The target was the hemin import ATP-binding protein HmuV from Corynebacterium.

Target sequence: MAARNWVRKRRPVGAMESGAVAPQQGQACSQTPAAVAGSPSLAAAGVESDAGVSSLDAPAVLEVSDLAVAVGPAKRRRIIVQDVSFHLSPGEVVGLIGPNGAGKSTLLAALSGDIAPAAGAIRYGGRPLAGLSDRLAAQHRAVMLQDTSVAFSYTVEDVVRMGRSAWPNEPAGDDSIVHEALRQVELLDYRDRDIATLSGGERARCAFARVIAQDTRLLLLDEPTAAMDIGHSEKTMALVRSLAAQGKAVLIVMHDLAAAARHCDRLILLAEHTVKAIGSPQTVCTAEHLSAAYQWPVAVHEHAGDIVIRPQQAPAPPVGG

Starting minibinder sequence: MSEYEKALKELEEELQEALDSGIITEEEFRKFLRAFKRHFRYNHPDPEFMLEKFREDLEKMRR

Predicted structure:
């Protein structure tokens, strides 16, 4: 079967550098420097500074410093995001929110290594991303793209098993990891199905299972539940929280503001090419921040412990104006 | 030349042949190439396995 050939072929010649790549989460968490780092305050704009890592905090899994990302040919390069600084700690689920066109997918592409920064730096567990080989980067972070369409003929198992490719070949261990990932997303019975026969929601669950199987410290997820019904969406977010509880750091792009506020420990509001607010859902999801970012009056209040976010109806046109 | 670089070169040649034959468009050419590069970057799979899967997809398009 293709899966057995796949596993054997992914280790053709001694690519055994992975042993140094899997940073010990406990070691990274215990090595926080004693000095509390301060940065220029974003708190005045409702943004909590991520540069303020204290001696009591776990070391960052992802650090982003003064990042700018541009796209396009040299004559017409456009800055998509700039002055972006934040970090992710072990155990955090951080939501990236903002209007369409704010640059969320471009930012995610830079964080994953798909686009080189125009300025600034990105670090995975203290290591510069710019210096990592593709294999080493794949051992540090897993990426789930919004577009789960497939250009290749894969079974569900083929897709999930690809999460193991960057690691040394361990057939029995890899089989167990792949099986458990399929079980967690409820796709065990589908393992031999061609990915092209799946619904969008099933493809998204398959892509998420691959992320689980990749077993990295950093997860970068682009709208992982957008194609799912409410039941599978909630199960998927529960899995995300479970992965974070194991010490992983998760950055997740979400369009559903209420779901982001409910499931994430912190939010990053991206608008007008930069971070407009960062911090707890309560500090980020304010009427002021959301109305400005989405260019529409938005009301925010709490009901039964949940943040409720409502776009307002347009006012009637003025009379005689 | 690494195994990845060899596979990428083979992919580009086969995509060019498909483009010249009218089987794919220029946009499809770029999408397949980007998909191959991204798949490798994110998952680091065996390049020959990726080529085999690509060839299967290309055959489906020739129908």
């Amino acid at each position: 079967m293709a899966a057995r050939n796949w596993v054997r072929k992914r280790r053709p010649v001694g690519a055994m550098e992975s042993g140094a790549v899997a940073p010990q989460q406990g070691q990274a968490c215990s090595q926080t420097p004693a000095a509390v780092a301060g940065s220029p305050s974003l708190a005045a704009a409702g943004v909590e500074s991520d540069a303020g890592v204290s001696s009591l905090d776990a070391p960052a899994v992802l650090e982003v410093s003064d990042l700018a990302v541009a796209v396009g040919p040299a004559k017409r390069r456009r800055i998509i995001v700039q002055d972006v600084s934040f970090h992710l700690s072990p155990g955090e689920v951080v939501g990236l929110i903002g209007p369409n066109g704010a640059g969320k997918s471009t930012l995610l592409a830079a964080l994953s290594g798909d686009i080189a920064p125009a300025a600034g730096a990105i670090r995975y567990g203290g290591r510069p991303l710019a210096g990592l080989s593709d294999r080493l980067a794949a051992q540090h972070r897993a990426v789930m793209l919004q577009d789960t369409s497939v250009a290749f003929s894969y079974t569900v198992e083929d897709v999930v098993r690809m999460g193991r490719s960057a690691w040394p070949n361990e057939p029995a261990g890899d089989d167990s990891i792949v099986h458990e990932a399929l079980r967690q997303v409820e796709l065990l019975d589908y393992r031999d199905r061609d990915i092209a026969t799946l619904s969008g929601g099933e493809r998204a669950r398959c892509a998420f299972a691959r992320v689980i199987a990749q077993d990295t410290r950093l997860l970068l997820l682009d709208e992982p539940t957008a194609a799912m019904d409410i039941g599978h969406s909630e199960k998927t977010m529960a899995l995300v929280r479970s992965l974070a509880a194991q010490g992983k750091a998760v950055l997740i792009v979400m369009h559903d503001l209420a779901a982001a506020a409910r499931h994430c420990d912190r939010l990053i509001l991206l608008a007008e090419h930069t971070v407009k607010a960062i911090g707890s859902p309560q500090t980020v999801c304010t009427a002021e921040h959301l109305s400005a970012a989405y260019q529409w009056p938005v009301a925010v209040h709490e009901h039964a412990g949940d943040i409720v976010i409502r776009p307002q109806q347009a006012p009637a046109p003025p009379v005689g104006g | 030349m690494s195994e990845y670089e060899k596979a990428l070169k083979e992919l580009e040649e086969e995509l060019q042949e498909a483009l010249d034959s009218g089987i794919i468009t220029e946009e499809e050419f770029r999408k397949f190439l980007r998909a191959f590069k991204r798949h490798f970057r994110y998952n680091h799979p065996d390049p020959e396995f990726m080529l085999e899967k690509f060839r299967e997809d290309l055959e489906k398009m020739r129908r």

All structures and changes in binding described here were computed predictions rather than measurements.

## Variant 1: positions 32, 54 and 56

The first variant changed the binder's phenylalanine 32 to tyrosine, phenylalanine 54 to leucine and glutamate 56 to lysine. Phe32 had rested against target Ala151 and Phe54 against target Phe152, while Glu56 only grazed target Ser153. In the prediction, the variant seemed to bind far more strongly than the starting design, and all three substitutions were kept.

Tyr32 reached both Ala151 and Phe152 of the target. Leu54 only brushed Phe152, which binder Met50 now met, and Lys56 had no lasting contact. Rearranged packing around target Phe152 may have helped, although no single substitution could be credited.

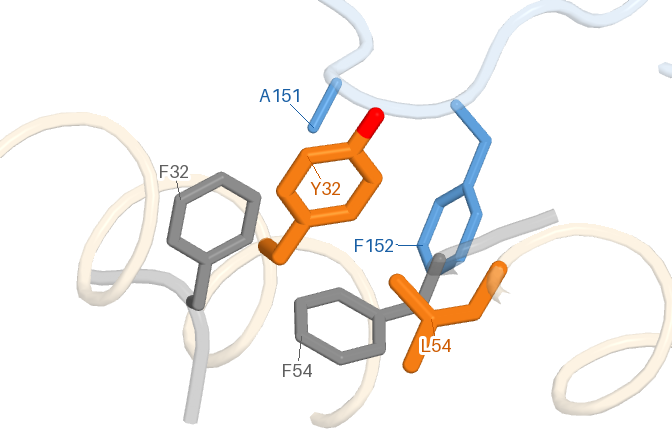
Phenylalanine 32 to tyrosine and phenylalanine 54 to leucine, with old side chains in gray, new ones in orange, and target Ala151 and Phe152 in blue. The close-ups each come from a single predicted structure, whose polar contacts are dashed; only those that persist from model to model count as bonds in the text.

## Variant 2: positions 46 and 53

Binder aspartate 46 was changed to glutamate and lysine 53 to glycine. Asp46, in a loop, had skimmed target Trp6. Lys53, in the third helix, had lain against target Phe152 and Tyr154 and hydrogen-bonded to the Ser153 backbone. Set against the best design so far, the variant had inferior predicted binding and was dropped.

Glu46 reached target Arg10, but Gly53 scarcely touched the lysine's former partners. Glycine offers no side chain and tends to destabilize helices, which plausibly explained the loss.

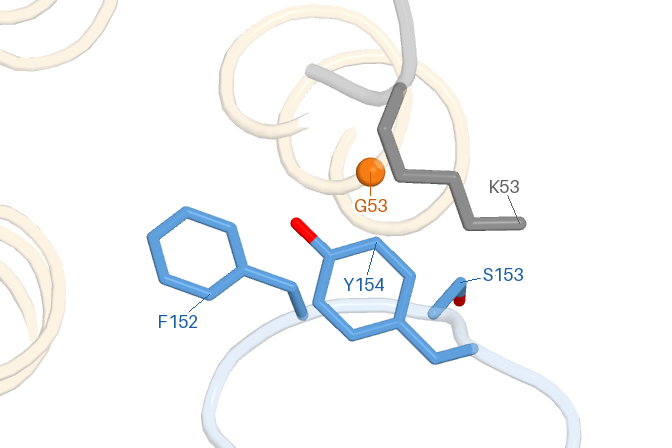
Lysine 53 to glycine, beside target Phe152, Ser153 and Tyr154.

## Variant 3: positions 3 and 44

This variant changed binder glutamate 3 to lysine and histidine 44 to tyrosine. Glu3 had no persistent contact, whereas the loop residue His44 had nestled among target Asp134, Arg135 and Ala166, hydrogen-bonding to Arg135. The pair was predicted to underperform the best design so far and was not retained.

Lys3 remained unengaged. Tyr44 kept the same neighbours without the hydrogen bond, and binder Asn43 lost its bonds to target Ala166 and Gln214. The larger ring may have disturbed this polar network.

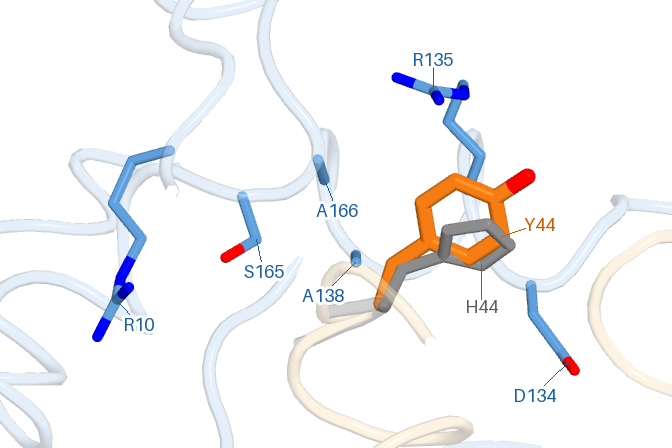
Histidine 44 to tyrosine, near target Asp134, Arg135 and Ala166.

## Variant 4: positions 36, 41 and 43

In the binder's second helix, phenylalanine 36 was changed to glutamine, arginine 41 to histidine and asparagine 43 to methionine. Phe36 had grazed target Phe152, and Arg41 had formed salt bridges with target Asp114 and Asp134. Asn43 had touched target Met162 and hydrogen-bonded to Ala166 and Gln214. The substitutions severely compromised predicted affinity and were discarded.

Gln36 remained marginal, His41 formed hydrogen bonds in place of the salt bridges, and Met43 lay against target Met162 and Arg210 without the asparagine's bonds. The new contacts probably could not compensate for the lost charge pairing and polar anchoring.

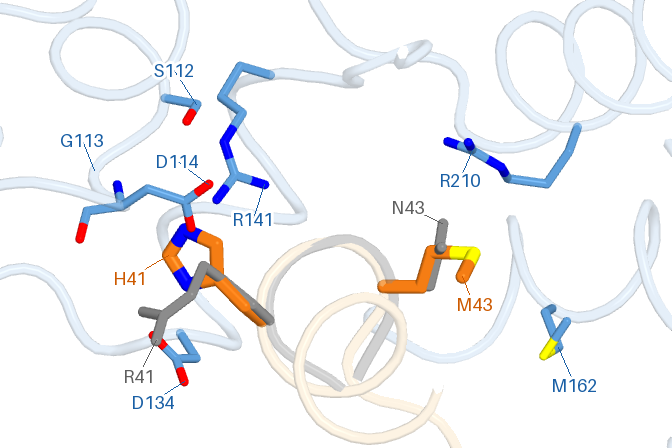
Arginine 41 to histidine and asparagine 43 to methionine, with target Asp114, Asp134, Arg141, Met162 and Arg210.

## Variant 5: positions 32, 49 and 53

Binder tyrosine 32 was changed to leucine, phenylalanine 49 to leucine and lysine 53 to glycine. On the target, Tyr32 had contacted Ala151 and Phe152, Phe49 had met Trp6 and Tyr154, and Lys53 had spanned Phe152 to Tyr154. In terms of predicted binding, this was a large step backward, and the best design so far stood.

The binder could not be placed reliably on the target. Shrinking several side chains along one target loop presumably removed too much packing.

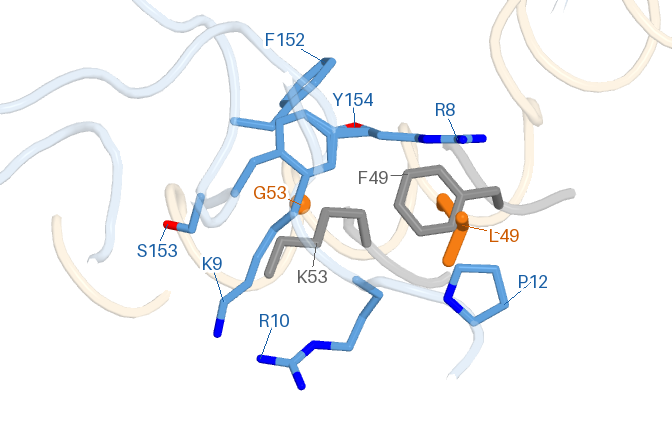
Phenylalanine 49 to leucine and lysine 53 to glycine, with target residues including Phe152, Ser153 and Tyr154.

## Variant 6: positions 3 and 49

Binder glutamate 3 and phenylalanine 49 were both changed to tyrosine. Only Phe49 had steadily engaged the target, at Trp6 and Tyr154. As modelled, the variant appeared to bind far less strongly than the best design so far, and it was set aside.

No dependable arrangement of the complex emerged, so contacts could not explain the result. An added hydroxyl at position 49 might have been costly to bury, but an effect from position 3 could not be excluded.

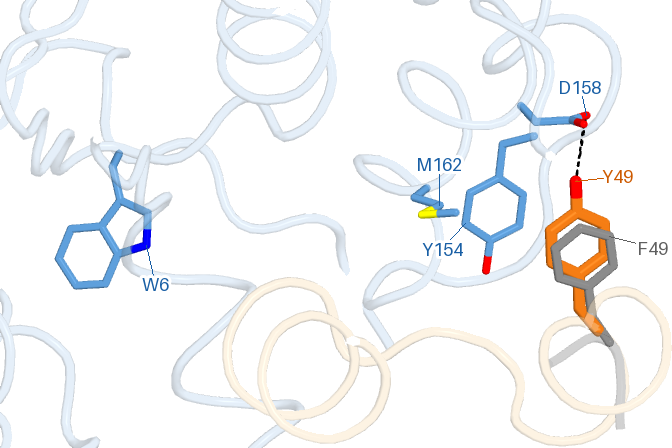
Phenylalanine 49 to tyrosine, with target Trp6, Tyr154, Asp158 and Met162.

## Variant 7: positions 42, 43 and 44

This variant changed binder tyrosine 42 to histidine, asparagine 43 to threonine and histidine 44 to glycine. Tyr42 had sat against target Ser112, Arg141, Val143 and Leu145, hydrogen-bonding to Asp114. Asn43 had bonded to target Ala166 and Gln214, and His44 to target Arg135. Compared with the best design so far, computed binding proved inferior, and nothing was carried forward.

His42 preserved the bond to target Asp114, and Thr43 the backbone bond to target Ala166, but Gly44 made only glancing contact. Removal of the ring at position 44 was thus a plausible cause.

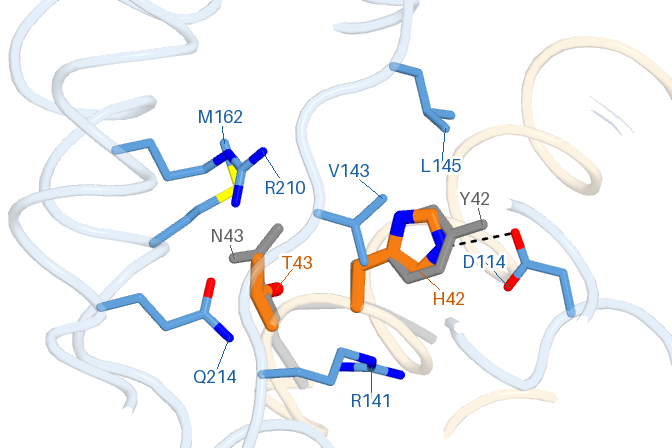
Tyrosine 42 to histidine and asparagine 43 to threonine, with target Asp114, Val143, Leu145, Arg210 and Gln214.

## Variant 8: positions 35, 42 and 57

Binder alanine 35 was changed to glutamine, tyrosine 42 to histidine and aspartate 57 to alanine. Ala35 had touched target Phe152, Tyr42 had occupied the site beside target Asp114, and Asp57 had hydrogen-bonded to target Ser153. This set outperformed the best design so far in predicted binding and took its place.

Gln35 hydrogen-bonded to the target backbone at Ser149 and Ala151. His42 held target Asp114, Val143 and Leu145 and added a backbone bond to Arg141, while Ala57 rested on target Phe152 and Ser153. A glutamine amide suits exposed loop backbone and may have contributed, although its effect was not isolated.

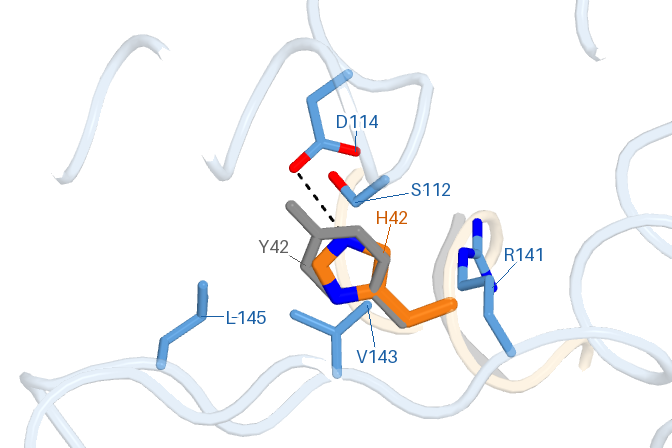
Tyrosine 42 to histidine, among target Ser112, Asp114, Arg141, Val143 and Leu145.

## Variant 9: positions 11 and 53

Binder leucine 11 was changed to tryptophan and lysine 53 to tyrosine. Both had contacted target Phe152, and Lys53 now also formed a salt bridge with target Asp158. The substitutions sharply reduced predicted affinity and were rejected.

The binder's position was too uncertain for contacts to be assigned. The bulky rings may have crowded target Phe152, and tyrosine could not supply the lysine's charge.

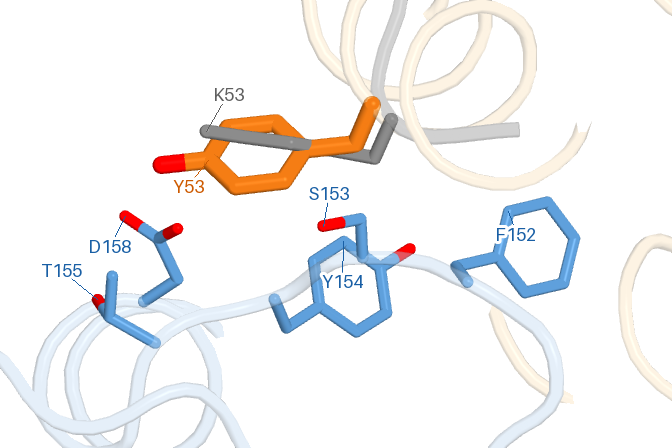
Lysine 53 to tyrosine, overlaid on the earlier design's pose, with target Phe152, Tyr154 and Asp158.

## Variant 10: positions 35, 43 and 44

This variant changed binder glutamine 35 to leucine, asparagine 43 to threonine and histidine 44 to tyrosine. On the target, Gln35 had bonded to Ser149 and Ala151, Asn43 to Ala166 and Gln214, and His44 had adjoined Asp134, Arg135 and Ala166. For modelled binding, this was a step back from the best design so far, which was retained.

Leu35 touched target Ala151 and Thr43 target Arg210, neither with the earlier hydrogen bonds, while Tyr44 kept the histidine's neighbours. The lost polar contacts offered a likely explanation.

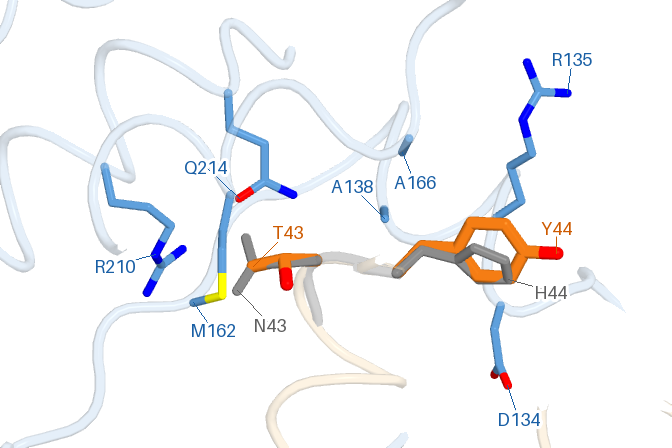
Asparagine 43 to threonine and histidine 44 to tyrosine, with target Asp134, Arg135, Ala166 and Arg210.

## Variant 11: positions 36, 54 and 56

Binder phenylalanine 36 was changed to tyrosine, leucine 54 to arginine and lysine 56 to glutamate. Phe36 and Leu54 had both lain against target Phe152, and Lys56 against target Ser153. The prediction suggested far weaker binding than for the best design so far, and the variant was dropped.

The binder shifted on the target and Tyr36 lost steady contact, although Arg54 and Glu56 kept their predecessors' partners. More polar surroundings may have suited the hydrophobic target Phe152 poorly.

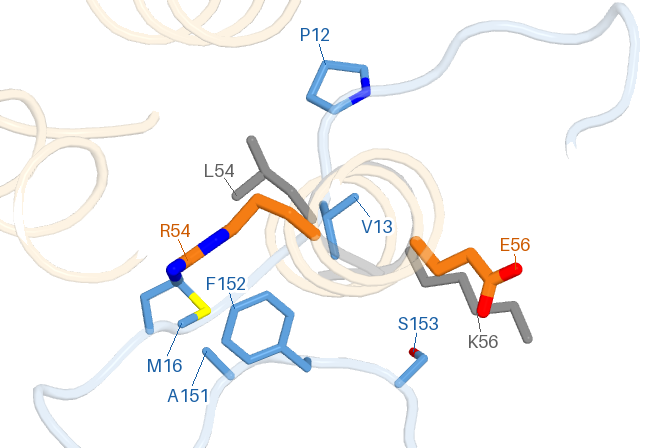
Leucine 54 to arginine and lysine 56 to glutamate near target Phe152 and Ser153, with the old binder overlaid on the new pose.

## Variant 12: positions 50 and 56

In the binder's third helix, methionine 50 was changed to phenylalanine and lysine 56 to threonine. Met50 had lightly touched target Phe152 and Tyr154, and Lys56 had rested on target Ser153. Weighed against the best design so far, predicted binding was greatly inferior, and neither substitution was kept.

Phe50 met target Phe152, but binder Phe36 lost that contact, Thr56 disengaged, and binder Asn43 and Pro45 left target Met162. The rigid ring may have gained its place at the expense of other packing, though losing Lys56 could also have mattered.

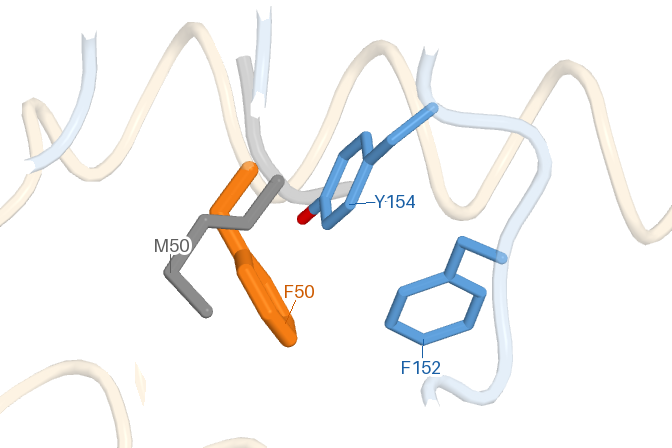
Methionine 50 to phenylalanine, beside target Phe152 and Tyr154.

## Variant 13: positions 35, 42 and 50

Binder glutamine 35 was changed to phenylalanine, histidine 42 to lysine and methionine 50 to tyrosine. Gln35 had bonded to the target backbone, His42 had engaged target Asp114, Val143 and Leu145, and Met50 had skimmed target Phe152 and Tyr154. The set was predicted to fall far short of the best design so far and was discarded.

No trustworthy placement was obtained. Losing the amide at 35, losing the ring at 42 and adding bulk at 50 were all possible causes.

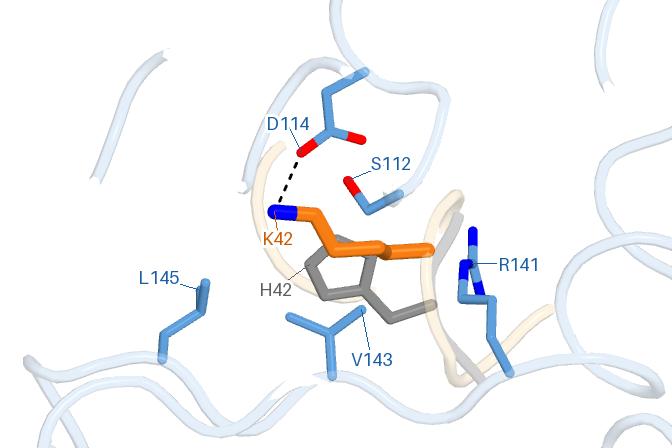
Histidine 42 to lysine, with target Asp114, Arg141, Val143 and Leu145.

## Variant 14: positions 43 and 45

Binder asparagine 43 and proline 45 were both changed to threonine. Each had touched target Met162, and Asn43 had also bonded to target Ala166 and Gln214. The substitutions boosted predicted affinity over the best design so far and were kept.

Both threonines contacted target Met162. Thr43 retained the backbone bond to target Ala166 and met Arg210, but lost the Gln214 bond. Binder His39 regained a hydrogen bond to target Tyr154, and binder Phe40 reached target Asp134. Replacing proline may have let the loop settle more favorably. Thr43 had also appeared in two unsuccessful variants, both lacking His44, so its value may have depended on its neighbours.

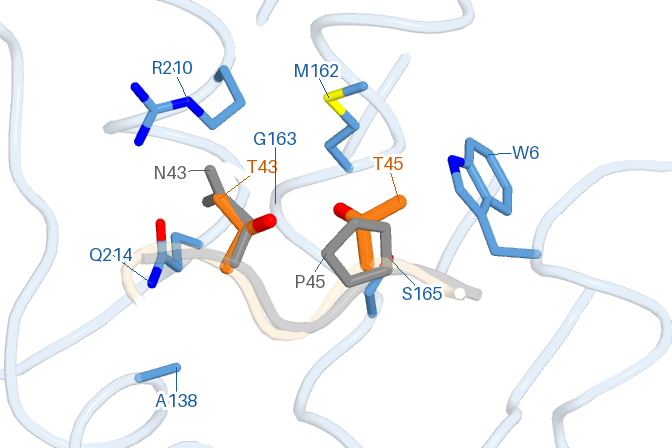
Asparagine 43 and proline 45 to threonine, with target Met162, Ser165, Arg210 and Gln214.

## The resulting design and the target's preferences

Variant 14 was the best overall and was predicted to bind far better than the starting design. Its accumulated substitutions gave Tyr32, Gln35, His42, Thr43, Thr45, Leu54, Lys56 and Ala57.

Final sequence: MSEYEKALKELEEELQEALDSGIITEEEFRKYLRQFKRHFRHTHTDPEFMLEKLRKALEKMRR

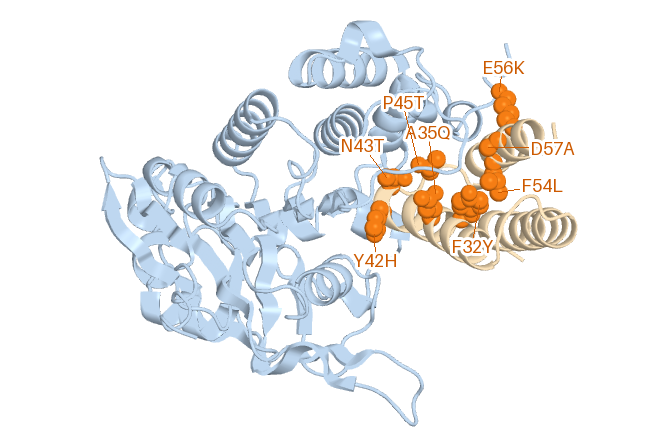
The final complex, with the target in pale blue, the binder in pale orange and side chains differing from the start as orange spheres.

Because substitutions were always combined, preferences at individual positions remained inferences. Along the target loop from Ser149 to Tyr154, the predictions favored aromatic binder residues at 32, 36 and 49, modest nonpolar ones at 54 and 57, and a glutamine at 35 to bond with the backbone. They also favored retaining positive charges opposite target aspartates: binder Arg38 and Arg41 at Asp114, Lys31 at Asp147, Lys53 at Asp158 and Lys60 at Asp194. Around the end of the binder's second helix, the preferred side chains were compact and polar, with histidines at 39, 42 and 44 and threonines at 43 and 45.

The predictions disfavored variants that replaced binder Arg41, His44, Phe49, Lys53 or Lys56, exchanged Gln35 for a hydrophobic residue, placed large rings at 11 or 50, or made positions 36 and 54 more polar beside target Phe152.